# A nanobody on a cytidyltransferase-like domain, side chain by side chain

The starting design was a 125-residue nanobody set against a cytidyltransferase-like domain-containing protein, possibly just one domain of it. Every structure and binding effect described here was computed, not measured.

Target sequence: MADAKKSRKRKRVGITAGAFDLCHAGHFLMFDEARRACDYLIVCLQEDPSRDRPEKNKPVMTLAERMIILRGIKYIDEIVPYKTERDLYNILRTRKPDIRIIGADWRGKLFTGHDLPIKMHYNSRSHNYSSSALRERVWKEENAKRTKSKKSRRSK

Starting nanobody: QVQLVESGGGSVQAGGSLRLSCVASGDTFSIKVMGWFRQAPGKEREGVAALLTESGSPYYADSVKGRFTVSLDNAKNTVYLQMNSLKPEDTALYYCAAGKNSDGVTLSAKEWDYWGQGTQVTVSA

Here is the predicted structure of the unmutated complex.
Amino acid sequence: MADAKKSRKRKRVGITAGAFDLCHAGHFLMFDEARRACDYLIVCLQEDPSRDRPEKNKPVMTLAERMIILRGIKYIDEIVPYKTERDLYNILRTRKPDIRIIGADWRGKLFTGHDLPIKMHYNSRSHNYSSSALRERVWKEENAKRTKSKKSRRSK
Amino acid sequence: QVQLVESGGGSVQAGGSLRLSCVASGDTFSIKVMGWFRQAPGKEREGVAALLTESGSPYYADSVKGRFTVSLDNAKNTVYLQMNSLKPEDTALYYCAAGKNSDGVTLSAKEWDYWGQGTQVTVSA
């Protein structure tokens, strides 16, 4: 009963959005920072960022695969999939989070929901993990294996 | 190729109102942001207001917030700037601009792809 009184304080709801493809260490660092800025973290999961931003990669992992992975992450309280920037805008308007978490590289840029009365938290960029870097590392290791296989065939 | 055609400029006394229109034509399917810049004599071109076309999110320079309203009619590819409570310092050549960047853009003129010829707004004391 005493614990119920302590929990009467309203939970601060945080929201962050992204594709979260090839979930890596950088994503976990970002979720940890986001969860420190709020008491309940909603992750808006973008189905395909290349739909609205053609230069962006289409996700390697399916939406279903990314949903399964994100559900296993202790920092995340709710996952809301979305398709378009308009969908994201509507989620922000209806959910009315107390804080929006976005990458520091978006500071000073025009982005969906910038006009909404939502406090901003710009995540730090203290690491070099990225989906692009991970893709490159995988490609290099696979290429090296193919080169070794070719040399082995020639010697035989 | 995108063409932008502004209209609605003119002269008005301080405290008055004007509404600017900008019609986009051509390859408009790629336009991701539309907005307004202005340039006063002897000054740099500055961003005034903008809209993300997909989400409808508006942006305003601090100097015009609360006085100016940007809006978009997607069906007509037309962006509007409602200017209220005009001041002499709002006197400038107003440019419509559009961008096809799929990544975030700033209110820096360098980052915008298409420009109108401008429409003059003059606010007398």
């Amino acid at each position: 009963m005493a614990d119920a009184k302590k929990s009467r304080k309203r939970k601060r709801v945080g929201i962050t959005a992204g594709a979260f493809d090839l979930c890596h260490a950088g994503h976990f660092l970002m979720f940890d920072e986001a969860r420190r800025a709020c008491d309940y973290l909603i992750v808006c999961l973008q189905e395909d960022p290349s739909r609205d931003r053609p230069e962006k990669n289409k996700p390697v992992m399916t939406l279903a695969e990314r949903m399964i992975i994100l559900r296993g992450i202790k920092y995340i309280d709710e996952i809301v999939p979305y398709k378009t920037e308009r969908d994201l805008y509507n989620i922000l308007r209806t959910r009315k989070p107390d804080i929006r978490i976005i990458g520091a590289d978006w500071r000073g840029k025009l982005f969906t929901g910038h006009d909404l009365p939502i406090k901003m938290h710009y995540n730090s960029r203290s690491h070099n993990y990225s989906s692009s870097a991970l893709r490159e590392r995988v490609w290099k290791e696979e290429n090296a294996k193919r080169t070794k296989s070719k040399k082995s065939r020639r010697s035989k | 190729q995108v063409q932008l055609v502004e209209s609605g400029g003119g002269s008005v006394q301080a405290g008055g109102s004007l509404r600017l229109s900008c019609v986009a034509s051509g390859d408009t399917f790629s336009i991701k942001v539309m907005g307004w810049f202005r340039q006063a004599p002897g000054k740099e071109r500055e961003g005034v207001a903008a809209l993300l076309t997909e989400s409808g999110s508006p942006y305003y320079a601090d100097s015009v917030k609360g006085r100016f309203t940007v809006s978009l009619d997607n069906a007509k590819n037309t962006v509007y700037l409602q200017m209220n409570s005009l001041k002499p310092e709002d006197t400038a050549l107003y440019y419509c601009a559009a961008g096809k960047n799929s990544d975030g853009v700033t209110l820096s003129a360098k980052e915008w792809d298409y420009w109108g010829q401008g429409t003059q707004v003059t606010v007398s004391a």

Residues are numbered sequentially along each chain, without an antibody numbering scheme.

The nanobody sat on the target through CDR2 and CDR3. In CDR2, Leu52 and Tyr59 lay against the target's Leu110, while Glu54, Ser55, Ser57 and Pro58 spanned the surface from its helical Glu85 to its loop residue Asp115. CDR3 also met Leu110, and its Asp103 formed a salt bridge with the target's Lys56.

Each design was made from the best one so far, called the template.

## CDR2 and CDR3 along the Leu110 loop

The first mutation was S57N, and predicted affinity was severely compromised. The binder's Ser57 had rested against the target's Tyr89 and hydrogen-bonded to Asp115 and the backbone of Gly113. With asparagine, the nanobody could not be placed reliably. Asparagine also forms hydrogen bonds, but it is longer and may not have fitted where the small hydroxyl did.

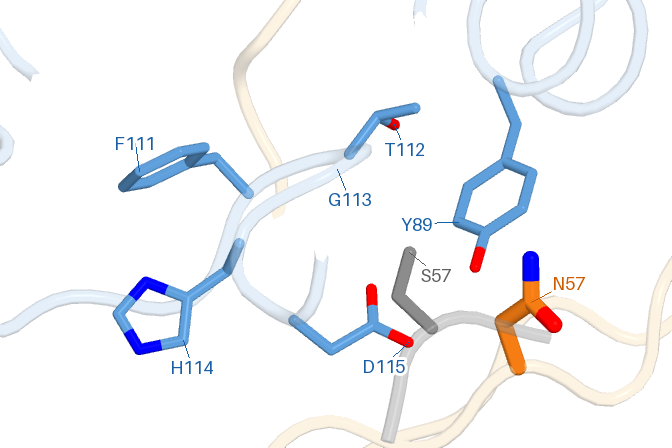
S57N near the target's Tyr89, Gly113 and Asp115, with the old side chain gray, the new one orange and target residues blue. Dashes in these pictures mark polar contacts in a single prediction; some don't hold up in repeat predictions, and the text doesn't count them.

With G104L/L107V introduced in CDR3, computed affinity fell sharply. Gly104 had only grazed the target's Trp106, Lys109 and Leu110, while Leu107 had leaned on Leu110. No dependable pose emerged. Adding bulk at the glycine could have crowded the loop, and shortening the leucine could have cost hydrophobic contact, but the two effects could not be separated.

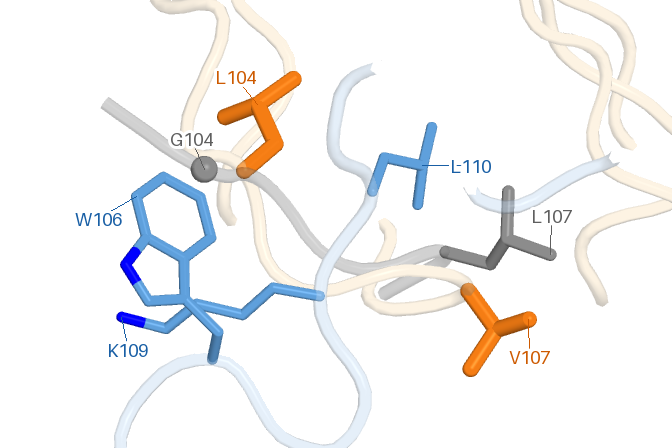
G104L/L107V laid onto the template's pose, beside the target's Trp106, Lys109 and Leu110.

S102V, also in CDR3, was likely detrimental to predicted binding. Serine had just brushed the target's Arg53, and valine made fuller contact with it, so the contacts alone did not explain the loss. Possibly this charged edge of the site suited a small polar residue better.

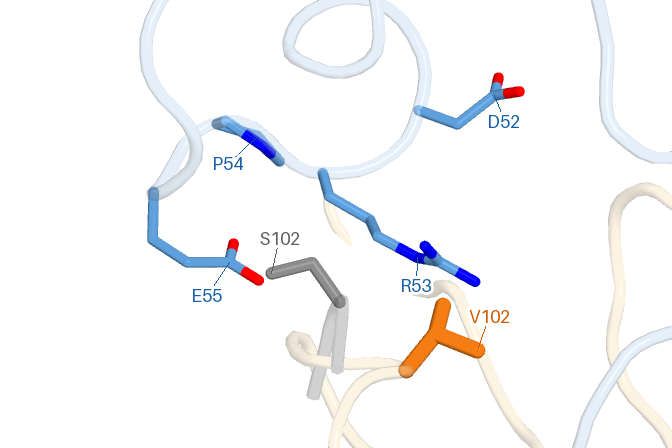
S102V beside the target's stretch from Asp52 to Glu55, including Arg53.

## The Glu85 helix and the loop beside it

The computed outcome of S55D was a large loss of binding. The binder's Ser55 had nestled against the target's Glu85 and Thr112, and the variant had no trustworthy placement. A plausible reading is that this snug position tolerated little change, least of all a carboxylate next to Glu85.

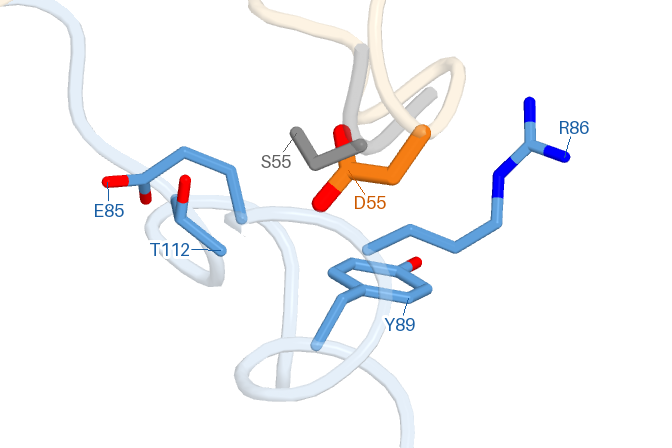
S55D overlaid on the template's pose, near the target's Glu85, Arg86 and Thr112.

The S55G/T106I variant's predicted affinity sank far below the template's. Glycine removed the side chain that had met the target's Glu85 and Thr112, while isoleucine replaced a CDR3 threonine lying against Lys109. The pose became uncertain. Lost contact, a looser CDR2 or a poorer fit beside the lysine could each have contributed.

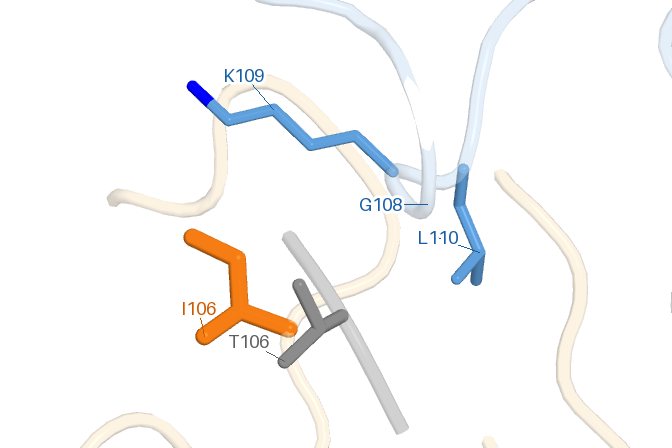
T106I overlaid on the template's pose, next to the target's Gly108, Lys109 and Leu110.

For S57N/D103G, the modelled interface bound far worse, and no convincing arrangement was found. The pair altered the serine bonded to the target's Gly113 and Asp115 and removed the aspartate paired with Lys56. Since S57N alone had already caused a large drop, this design said little about position 103.

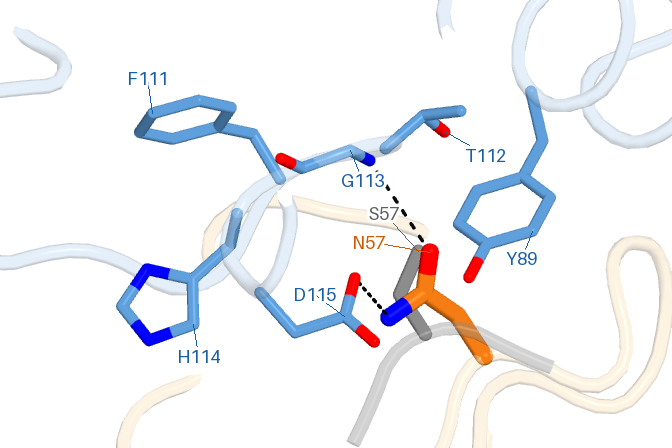
S57N among the target's Tyr89, Thr112, Gly113 and Asp115.

## Around the target's Arg53 and Lys56

K32Y/V105R compromised predicted affinity. In CDR1, Lys32 had made only glancing contact with the target's Asp52, whereas tyrosine lay against Arg53 and Pro54. In CDR3, Arg105 kept valine's backbone-to-backbone hydrogen bond with the target's Leu110 but lost the packing against it. The binder's Ser55 also gained a backbone hydrogen bond to Arg86. A charged side chain may have been a poor neighbor for Leu110, though neither mutation was tested alone.

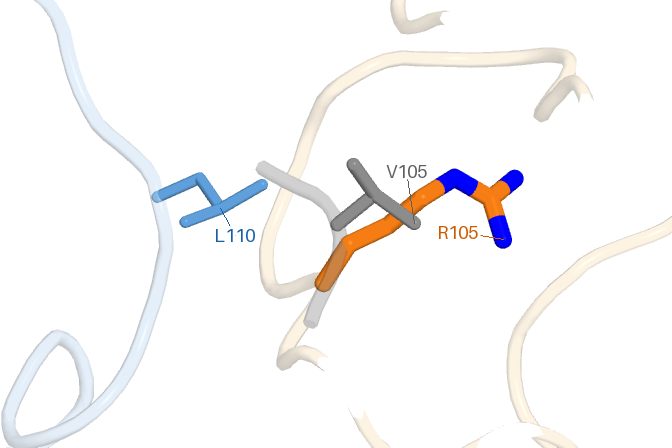
V105R next to the target's Leu110.

With D103I introduced, predicted affinity fell steeply. The binder's aspartate had paired with the target's Lys56, and the isoleucine variant gave no reliable pose. The mutation both removed a charge and put a branched hydrocarbon into polar surroundings. That awkward bulk may have been the trouble, so the result did not establish a need for the salt bridge.

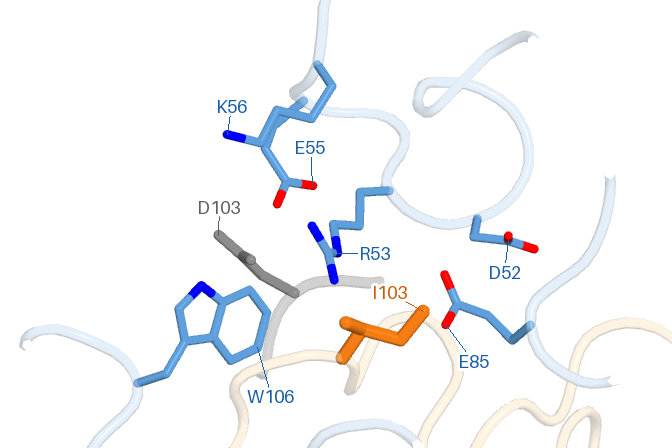
D103I with the target's Asp52, Arg53, Lys56 and Trp106.

## CDR2 from Asp115 to Glu85

P58R was likely beneficial for binding, by the prediction, and became the new template. The binder's proline had rested against the target's Asp115, whereas Arg58 made a backbone hydrogen bond to it. Neighboring Ser57 lost its contact with Tyr89. Unlike proline, arginine has a backbone NH to donate, which may explain the gain. Its positive charge could also have suited the aspartate, although no salt bridge appeared.

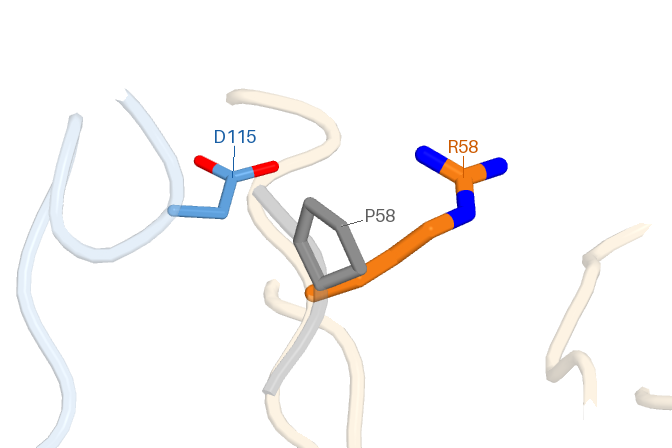
P58R beside the target's Asp115.

The predicted outcome of L52D was a heavy loss of binding. The binder's Leu52 had packed against the target's Leu110 and Phe111, and the variant could not be positioned with any certainty. Aspartate would have to shed water to sit on this hydrophobic patch, probably with no partner for its charge.

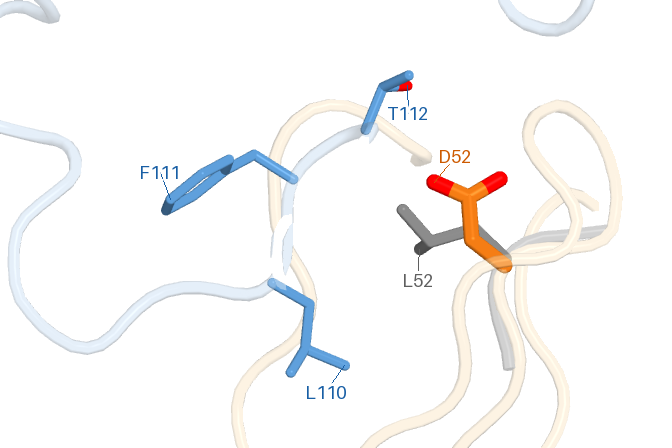
L52D laid onto the template's pose, facing the target's Leu110, Phe111 and Thr112.

The E54K variant's computed affinity dropped far below the template's. The binder's Glu54 had lain against the target's Asp52 and Glu85, so a positive charge might have looked like a natural match. Yet no dependable pose formed, and the old contacts did not explain why. Lysine's length, or the target's nearby Arg51 and Arg86, may have outweighed any attraction.

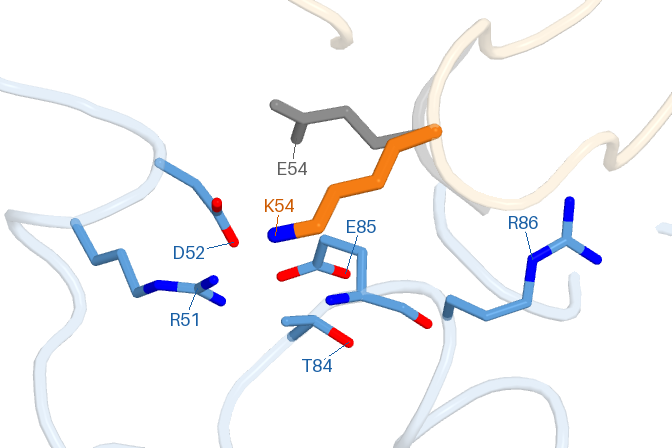
E54K laid onto the template's pose, among the target's Arg51, Asp52, Glu85 and Arg86.

For S57H, the interface was predicted to bind much worse. The binder's serine had still been hydrogen-bonded to the target's Asp115 and Gly113 backbone, and histidine left the pose unresolved. Together with the asparagine result, this suggested a position with little room for anything larger than serine.

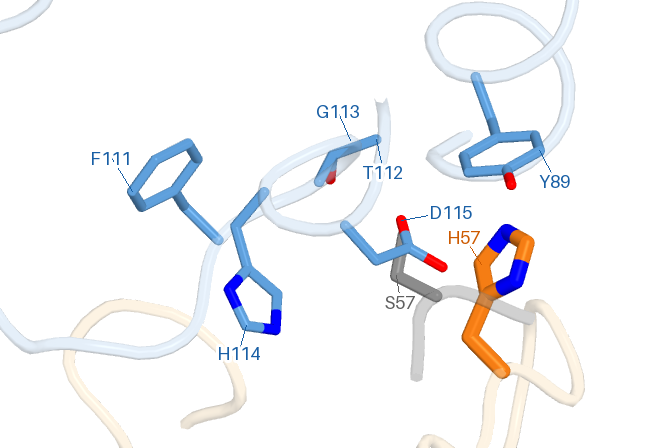
S57H near the target's Thr112, Gly113, His114 and Asp115.

## Both flanks of the interface

K32Y/Y59M improved predicted affinity, and the pair was carried forward. In this template, the binder's Lys32 had hydrogen-bonded to the backbone of the target's Asp52, and tyrosine traded that for contact with Arg53. Met59 kept the old ring's contacts with Leu110 and His114 and also reached Lys109. Elsewhere, the binder's Ser55 gained a hydrogen bond to Thr112, and Val105 stopped packing against Leu110.

Flexible methionine may have followed the loop's surface better than a rigid ring. Still, K32Y had now appeared in both a loss and a gain, and neither mutation could take the credit alone.

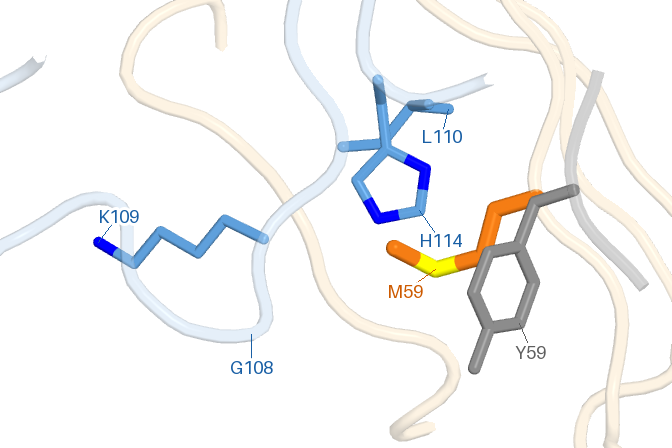
Y59M against the target's Lys109, Leu110 and His114.

With E54P introduced, computed affinity rose, and this design became the template. Proline kept glutamate's contacts with the target's Asp52 and Glu85 without holding a negative charge close to Asp52. The binder's Tyr32 now touched and hydrogen-bonded to Glu85, while Asp103 lost a backbone hydrogen bond to Lys109. Given the lysine result, the site seemed to prefer a compact, neutral residue to a long one of either charge. Proline may also have steadied the CDR2 turn.

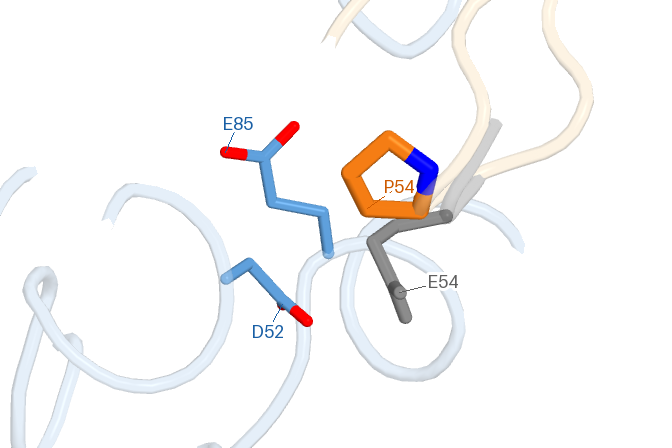
E54P beside the target's Asp52 and Glu85.

R58P/M59Y, which restored two starting residues, was likely detrimental to modelled binding. Pro58 again rested on the target's Asp115, with a backbone hydrogen bond to His114 replacing the one to Asp115. Tyr59 kept contact with Leu110 and His114 but did not reach Lys109. The result supported Arg58 and Met59 as a pair, without showing each one's share.

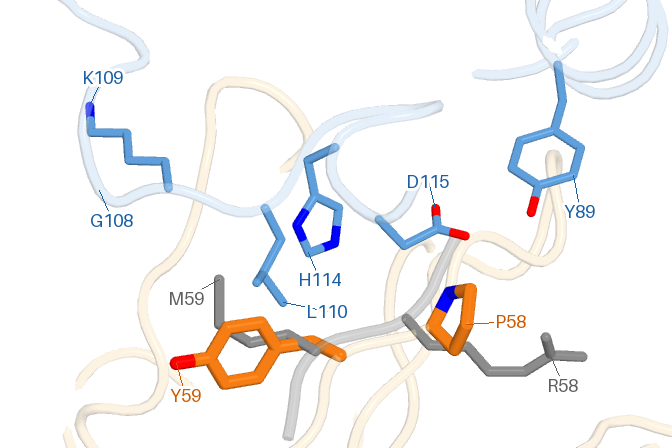
R58P/M59Y along the target's Lys109, Leu110, His114 and Asp115.

The expected outcome of D103G was no real change in binding, so the template stayed. The binder gave up its salt bridge to the target's Lys56, and glycine only skimmed Trp106 and Lys109. The bridge therefore looked dispensable here. Isoleucine's earlier loss may have come from its bulk, although it was tested on a different template.

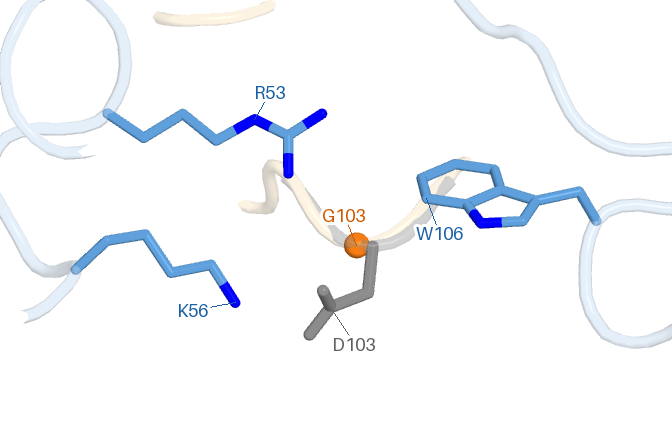
D103G near the target's Arg53, Lys56 and Trp106.

## What this surface asks of a binder

The best design carried K32Y/E54P/P58R/Y59M. It had a confidently modelled interface and was predicted to bind far better than the start.

Final nanobody: QVQLVESGGGSVQAGGSLRLSCVASGDTFSIYVMGWFRQAPGKEREGVAALLTPSGSRMYADSVKGRFTVSLDNAKNTVYLQMNSLKPEDTALYYCAAGKNSDGVTLSAKEWDYWGQGTQVTVSA

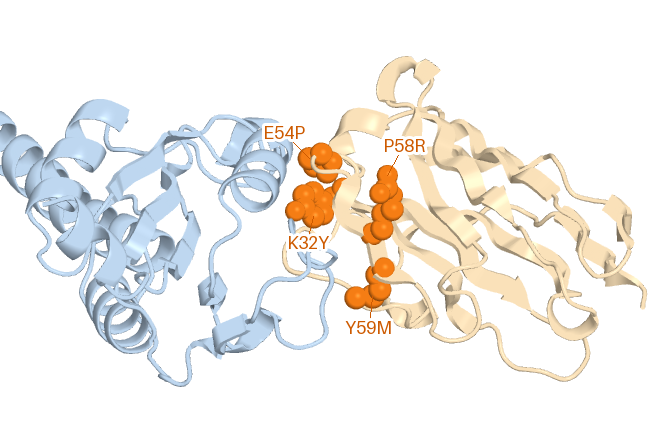
The final complex, with the target pale blue, the binder pale orange and the side chains that differ from the start as orange spheres.

The predictions favored a binder whose CDR2 covers the target's loop from Lys109 to Asp115. That meant hydrophobic leucine at binder position 52 against Leu110 and Phe111, and small serines at 55 and 57 to hydrogen-bond with Thr112 and the Gly113 backbone. They also favored compact, neutral proline at 54 beside Asp52 and Glu85, and arginine at 58 for a backbone bond to Asp115. Methionine at 59 and tyrosine at 32, which reached Arg53 and Glu85, were supported only in combination.

In CDR3, the best model kept Ser102 against the target's Arg53, the Val105 backbone bonded to Leu110, and Thr106 against Lys109. Position 103 accepted aspartate or glycine.

The predictions argued against aspartate at binder positions 52 and 55, lysine at 54, larger residues at 57, and branched hydrophobic side chains at 102 and 103. On this surface, size and backbone fit appeared to be better guides than simply pairing opposite charges.